Minibinder designs against bacterial isopentenyl-diphosphate Delta-isomerase

The starting design is a 63-residue helical minibinder that rests its second and third helices against the target, a bacterial isopentenyl-diphosphate Delta-isomerase.

Target sequence: MHNKVILVDKNDQQIGTMDKLSAHVENRLHRAFSIFIFNHTGELLLQQRAHDKYHSGGLWSNTCCSHPMPGELTIDAAHRRLQEEMGFDCPLQEQSSLTYRAELDNGLTENEFDHIFFGRYDGNPVVNTDEAIDWQWIATDTLLQSLKRQPESFTSWLKLIIKQNKLNF

Starting design: SSEEVRRALLEVMRANPDVSKREMLRLMKEAIAELGYSHEDDAVYDVLEDVVVQFLREKKRRQ

Folding the sequences together gives this model.
């Protein structure tokens, strides 16, 4: 159950379930979410993925990304994973969604209907070291500059979400 | 055990270096079932992920 994803059509209608690895091997469109947490000064909380993650290890990403389990509401999954990965929870609101497809550094393909959530939190996270090795608060203009100078340091999905203007910077 | 599963999956990978990722996943799930395990078990699934990724990286290096 913990290793299954919800298969969806292009309109986010559930059409089945599949284990996570099979979904990535078979390039199946599945439901996902991305969380972006801002503090009171407008800085975005980034995580640095653990080096031993099976893809994109060591790269900087938005606050939290994951998948709902079968039968789990996407908002409930977002709260659960935020707590599990970053050691805190806060109110979350879905602002947008996009479908994205990216070839990963390990030869697998992500193909996701991605729900984008925003929240506010002024404390510091306590990261789960199985998931993340570092975190930082970054001003959004500094992030955009870093993406231009060192795009290889950031996950493909963060770059795509920003390129498609889903964050309204 | 996870060690038994890993050894069997590495044998599958080594015997089939050029199959597609889809075929490799099928073969590995079959090997897991033949040992009497379920790939839905979390410890077994972790091993499956590790070895599939190793296969993909090694295949990419040969191209």

From helix 2, binder K21 and L25 lie against the target's short helix around V25, and binder K29 pairs with target D19. From helix 3, binder Y45, L48 and V52 gather around target L21, while binder E49 forms a salt bridge with target K20. Farther out, binder D42, V53 and L56 reach target N3, Y54 and L108, respectively.

Every structure and binding change here comes from computational assessment of predicted interfaces, and none is measured. All swaps are in the binder. Each design is built from and compared with the baseline, the best design up to that point.

Design 1. L25->Y, D42->L, Y45->T and E49->M are made together. Binder L25 packs against target L21, S22 and V25, and D42 hydrogen-bonds to target N3. Binder Y45 hydrogen-bonds to target D19 and the backbone of K20 and L21, while E49 pairs with target K20. The design ranks far lower, with no reliable placement on the target. Removing so much polar anchoring at once is a plausible cause, though no single swap can be blamed.

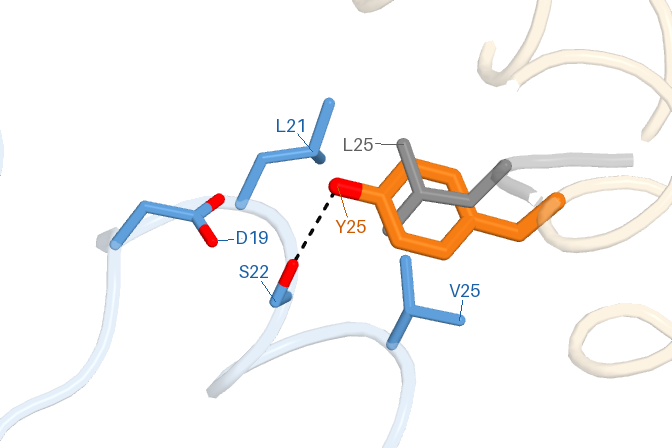
L25->Y near target D19, L21, S22 and V25, with the old side chain in gray, the new one in orange and target residues in blue. The close-ups each come from a single predicted structure, whose polar contacts are dashed; the text goes by what most predictions agree on, which may be fewer bonds.

Design 2. V53->I adds a carbon to a binder side chain that rests on target Y54. Predicted binding is about the same, and the baseline stays. The isoleucine only grazes target Y54, N106 and L108, so its extra bulk seems to find nothing to fill.

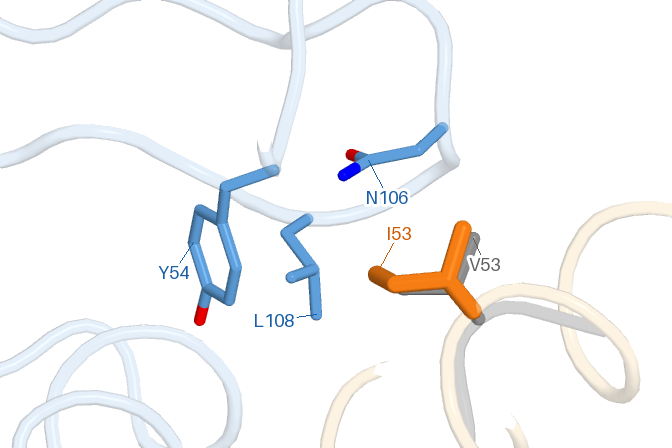
V53->I with target Y54, N106 and L108.

Design 3. L25->Y, D42->Q, Y45->I and E49->R revisit the binder positions that contact target N3, D19, K20 and L21. The set is expected to reduce affinity sharply, and the pose is too uncertain to read. Isoleucine cannot make the tyrosine's side-chain hydrogen bonds, and arginine would put a positive charge by target K20. Either could contribute, as could crowding from binder Y25.

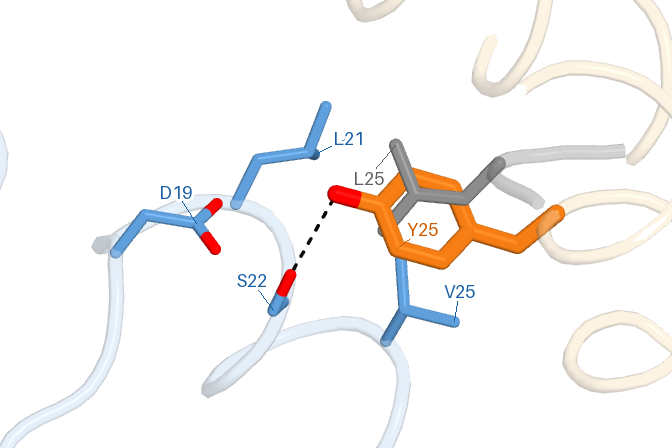
L25->Y with target D19, L21, S22 and V25.

Design 4. The swaps are K21->R, R22->K, L25->A and L56->V. Binder K21 lies on target V25, R22 brushes target V25 and E26, L25 covers target L21, S22 and V25, and L56 meets target L108. Predicted binding is much weaker. Binder R21, K22 and V56 all find contacts, and binder K60 gains a salt bridge to target E103. However, binder A25 has no stable contact and V53 leaves target Y54. Losing the leucine's central packing is a likely cost, though it is not tested alone.

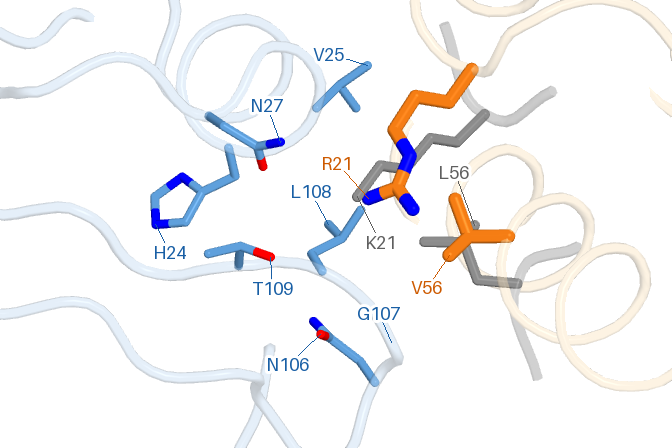
K21->R and L56->V with target residues including V25, G107 and L108.

Design 5. R22->L replaces a binder arginine that lightly touches target V25 and E26. This one ranks lower. The leucine packs against target E26, where a nonpolar group is probably a poor neighbor for the carboxylate.

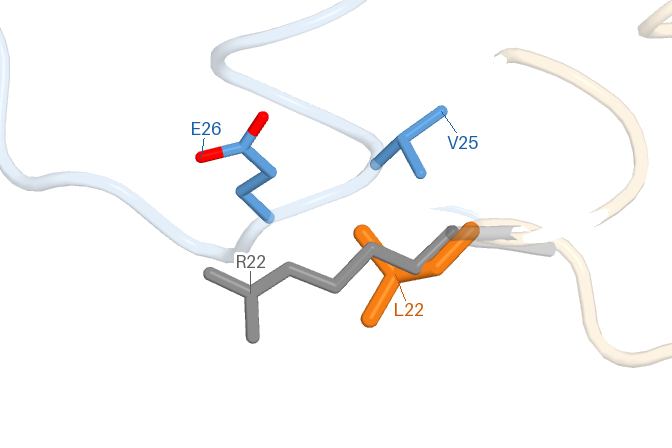
R22->L with target V25 and E26.

Design 6. R22->Q puts a neutral amide at the same edge position, by target V25 and E26. It ranks about level with the baseline, which is retained. The glutamine settles on target V25. Taken with the leucine result, this suggests that polarity matters more here than positive charge.

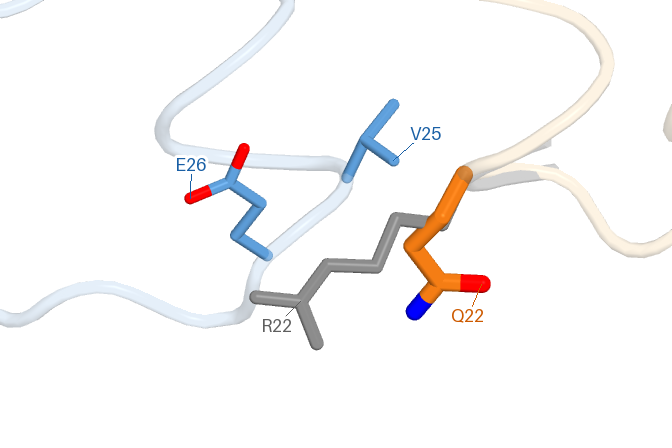
R22->Q with target V25 and E26.

Design 7. K29->A and Y45->M are combined with V53->F and L56->Y. Binder K29 and Y45 both bond to target D19, while V53 and L56 pack on target Y54 and L108. The combination is expected to hurt badly. No dependable pose emerges, perhaps because target D19 loses both partners while larger rings have to fit along helix 3.

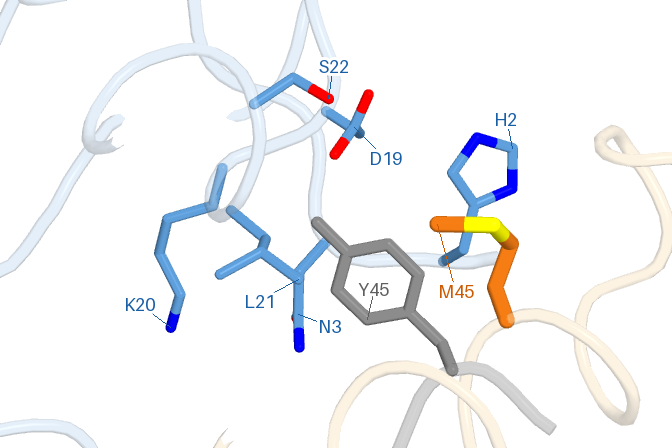
Y45->M with target residues including N3, D19, K20 and L21.

Design 8. This design carries K21->V, E40->M, E49->I and R57->N. Binder K21 packs on target V25, E49 pairs with target K20, and E40 and R57 skim target K4 and Y54, respectively. Predicted binding is weaker. Binder V21 packs on target V25 and G107, but the other new side chains make only glancing contacts. The salt bridge to target K20 disappears, as does binder D42's hydrogen bond to target N3, and these losses may outweigh the added packing.

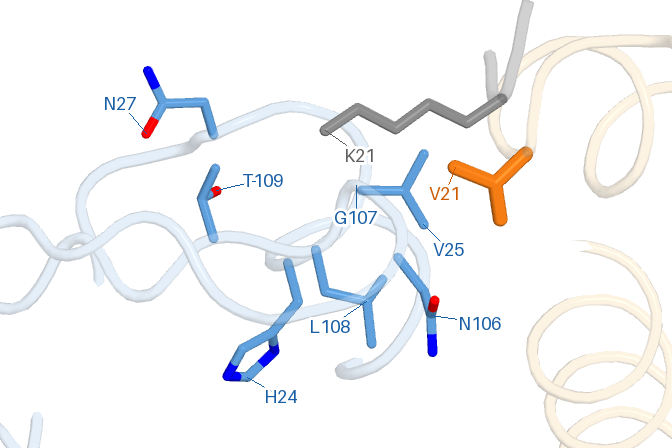
K21->V with target residues including V25, G107 and L108.

Design 9. R22->E, E40->I, D42->E and E49->Q alter binder residues that graze target E26 and K4, hydrogen-bond to target N3 and pair with target K20. Together they are expected to reduce affinity. Binder Q49 packs on target L21 and Y54 without the salt bridge, E42 loses the hydrogen bond, and I40 has no lasting contact. Binder K21 gains a hydrogen bond to target N27, apparently too little to compensate. Placing binder E22 near target E26 may also add repulsion.

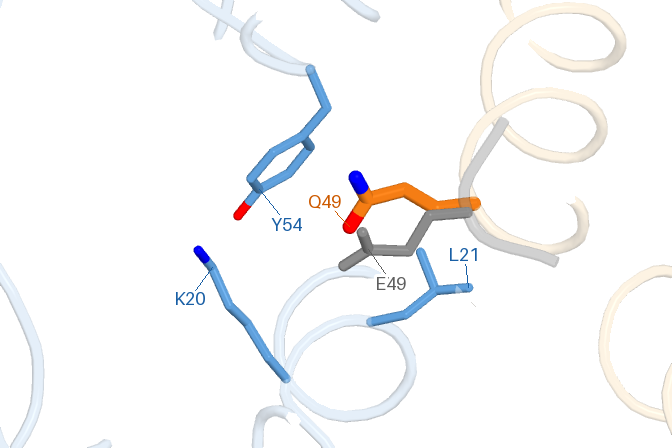
E49->Q with target K20, L21 and Y54.

Design 10. E49->D shortens the binder acid that pairs with target K20 and packs on target Y54. The swap is expected to hurt. Aspartate still touches target Y54 but forms no salt bridge, and binder D42 also loses its bond to target N3. Since the charge is unchanged, glutamate's reach is probably what counts.

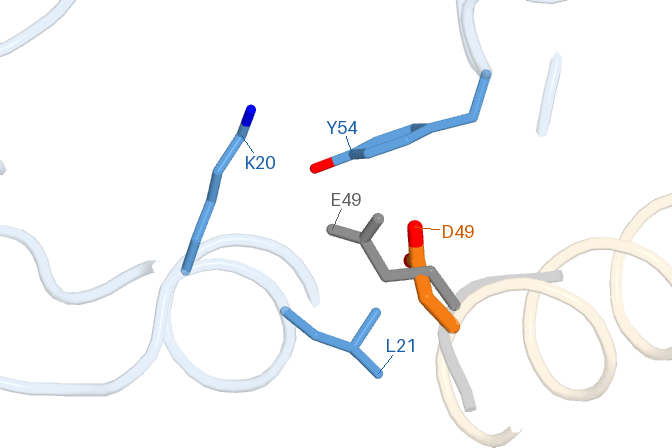
E49->D with target K20, L21 and Y54.

Design 11. R22->I, K29->R, D42->N and V53->I come as a set. Binder R22 brushes target V25 and E26, K29 bonds to target D19 and S22, D42 bonds to target N3, and V53 rests on target Y54. The design ranks below the baseline. Binder R29 keeps the lysine's interactions, and I22 and I53 pack on target V25 and Y54. However, binder N42 only skims target N3, and binder L25 slips off target L21. Those losses, or another nonpolar residue at position 22, could explain the drop.

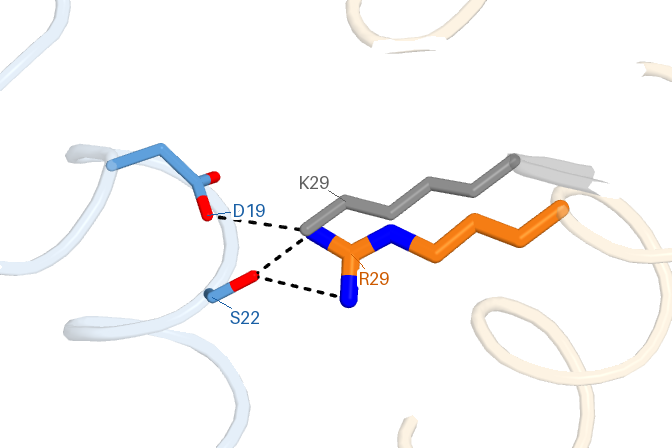
K29->R with target D19 and S22.

Design 12. K21->Y puts an aromatic ring where the binder lysine lies on target V25. Predicted binding weakens. The tyrosine reaches target V25 and L108, and binder R22 and D42 gain contacts. Meanwhile binder L25 leaves target V25, V52 leaves target L21, and Y45 loses its bond to the backbone of target K20. The ring seems to gain at the edge by unsettling the center.

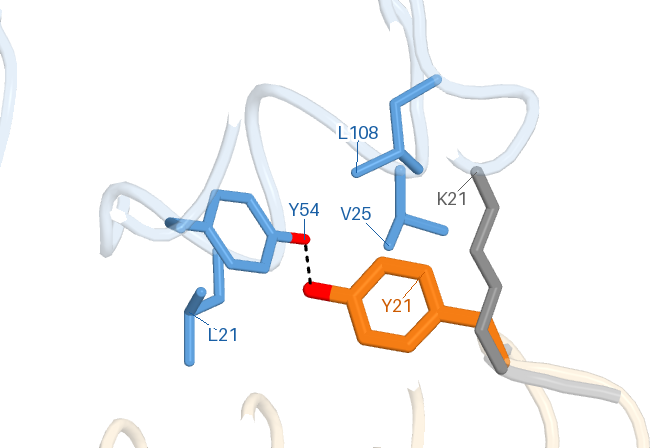
K21->Y with target L21, V25, Y54 and L108, the old binder laid onto the new pose.

Design 13. The swaps are K21->L, D42->Y, V53->L and R57->W. Binder K21 and V53 pack on target V25 and Y54, D42 bonds to target N3, and R57 grazes target Y54. A large loss of affinity is predicted. Both leucines keep the old packing, binder Y42 lies on target H2 without the hydrogen bond, and W57 finds no consistent partner. Trading charged residues for hydrophobic ones apparently buys little here, though the contacts do not account for the size of the drop.

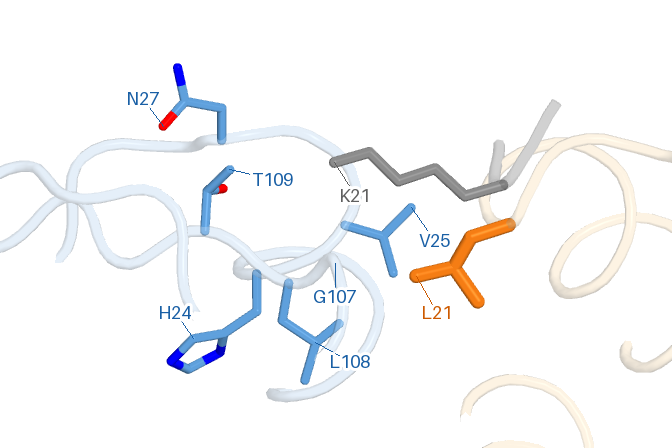
K21->L with target residues including H24, V25 and L108.

Design 14. K21->N replaces the binder lysine on target V25 with a short amide. The design ranks higher and becomes the baseline. Asparagine packs on target V25 just as lysine does, so its contacts do not explain the gain. A small, neutral, polar group may suit this edge better than a long or hydrophobic one.

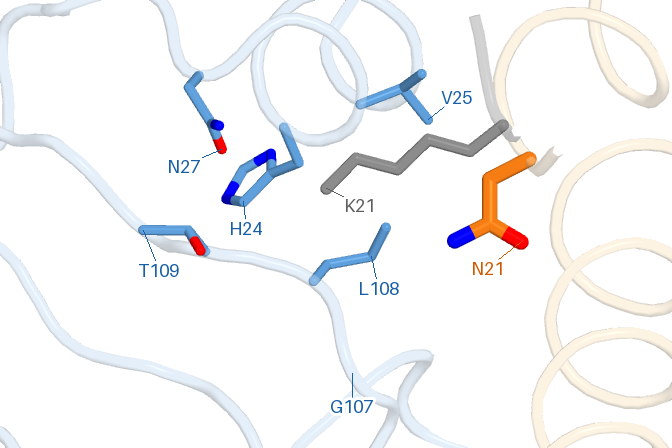
K21->N with target residues including H24, V25 and N27.

Design 15. E40->D shortens a binder loop residue that, in the current baseline, packs on target M1 and forms a salt bridge with target K4. Predicted binding is essentially unchanged, and the swap is not kept. Aspartate makes only faint contact with either residue, which suggests that this outlying salt bridge contributes little.

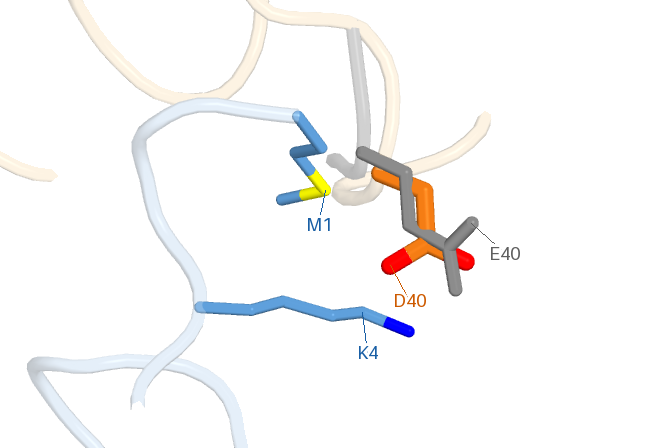
E40->D with target M1 and K4.

Design 16. V52->F, L56->V, R57->N and K60->A all fall in helix 3. Binder V52 packs on target L21 and L56 on target N106 and L108. Binder R57 brushes target H51 and K53, and K60 hydrogen-bonds to the backbone of target D105. The set is expected to enhance affinity, and all four swaps join N21 in the baseline. Binder F52 spans target L21 and V25, V56 keeps the leucine's contacts, N57 hydrogen-bonds to target N106, and A60 packs against it. Binder E40 loses its salt bridge to target K4. Fuller hydrophobic coverage and a closer fit to the target's N106 loop may both help, but neither is isolated. L56->V and R57->N also appear in lower-ranking designs 4 and 8, so their value may depend on the accompanying swaps.

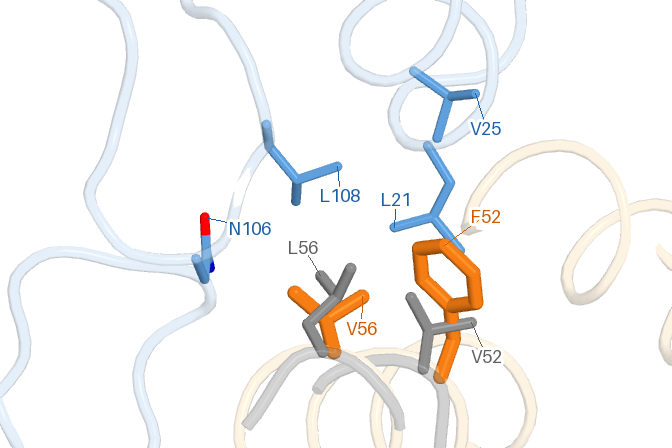
L56->V and V52->F with target L21, V25, N106 and L108.

Design 17. A33->G removes a methyl group from a helix 2 residue of the binder that has no regular contact with the target. The ranking hardly moves, and the baseline keeps alanine. Glycine makes no stable contact either, consistent with a position outside the interface.

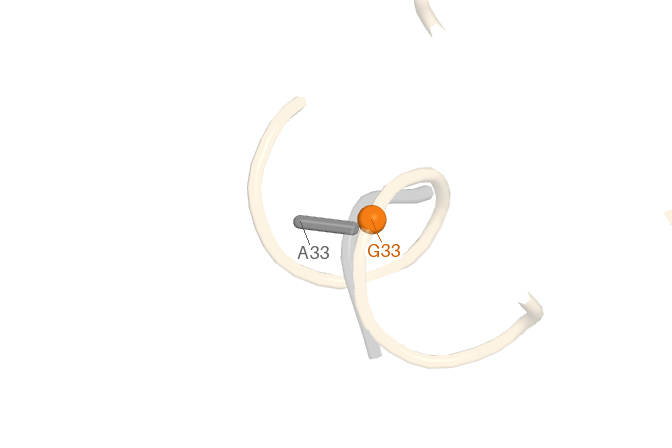
A33->G, with no target residue close enough to be drawn.

Design 18. E40->R, D42->E, F52->Y and N57->S are made together. Binder E40 packs on target M1, D42 touches target M1 and bonds to target H2, F52 covers target L21 and V25, and N57 bonds to target N106. The design ranks far lower. Binder E42 keeps the bond to target H2 and Y52 keeps the ring's packing, but R40 loses steady contact. Binder S57 only brushes target N106, and A60 comes away from it. A looser hold on that loop, or a hydroxyl against the hydrophobic patch, could be responsible.

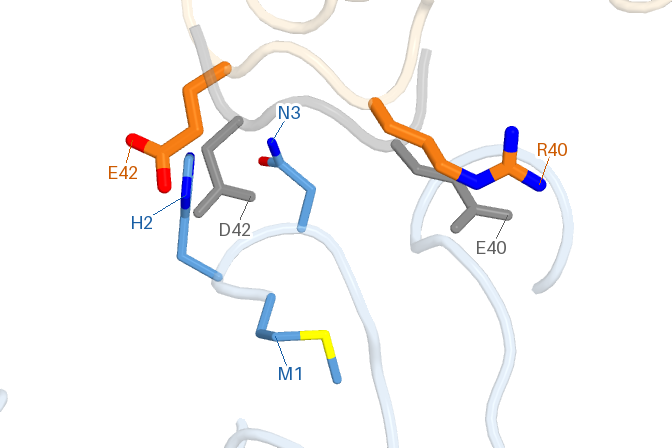
D42->E and E40->R with target M1, H2 and N3.

The best design overall is design 16, which carries K21->N, V52->F, L56->V, R57->N and K60->A. It ranks higher than the start, and its interface is predicted with confidence.

Final sequence: SSEEVRRALLEVMRANPDVSNREMLRLMKEAIAELGYSHEDDAVYDVLEDVFVQFVNEKARRQ

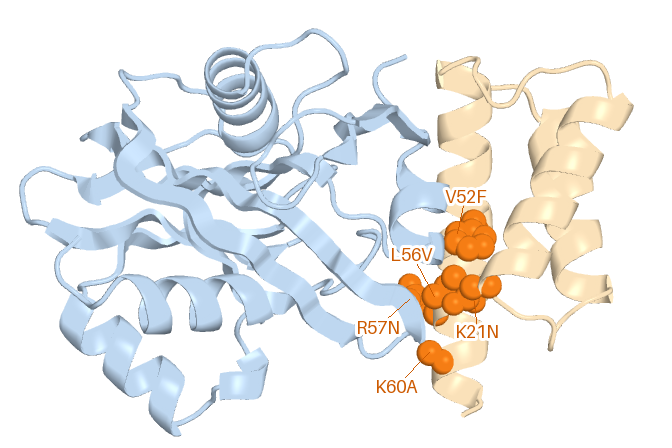
The whole final complex, with the target in pale blue, the binder in pale orange and the side chains that differ from the start as orange spheres.

The predictions favor a hydrophobic center over target L21 and V25, supplied by binder L25, Y45, L48 and F52, with polar anchors around it. Binder Y45 bonds to target D19 and the nearby backbone, and a positive side chain at binder 29 also pairs with target D19. Binder 49 needs glutamate's length to reach target K20. Positions 25, 29 and 45 change only within groups of swaps, so their individual importance is inferred.

At the edges, the predictions favor asparagine at binder 21 and a polar residue, arginine or glutamine, at binder 22. Valine or isoleucine serves at binder 53, by target Y54. Compact V56, N57 and A60 fit the target's N106 to L108 loop as part of the set that includes F52, and binder D42 and D46 bond to target H2 and N3. Binder 33 tolerates glycine, and binder 40 tolerates a shorter acid.

The predictions argue against tyrosine at binder 21, leucine at 22, shortening or neutralizing E49, and sets of swaps that remove Y45 or L25. Extra contacts at the rim are not expected to help when they come at the cost of the packing and polar bonds around target D19, K20 and L21.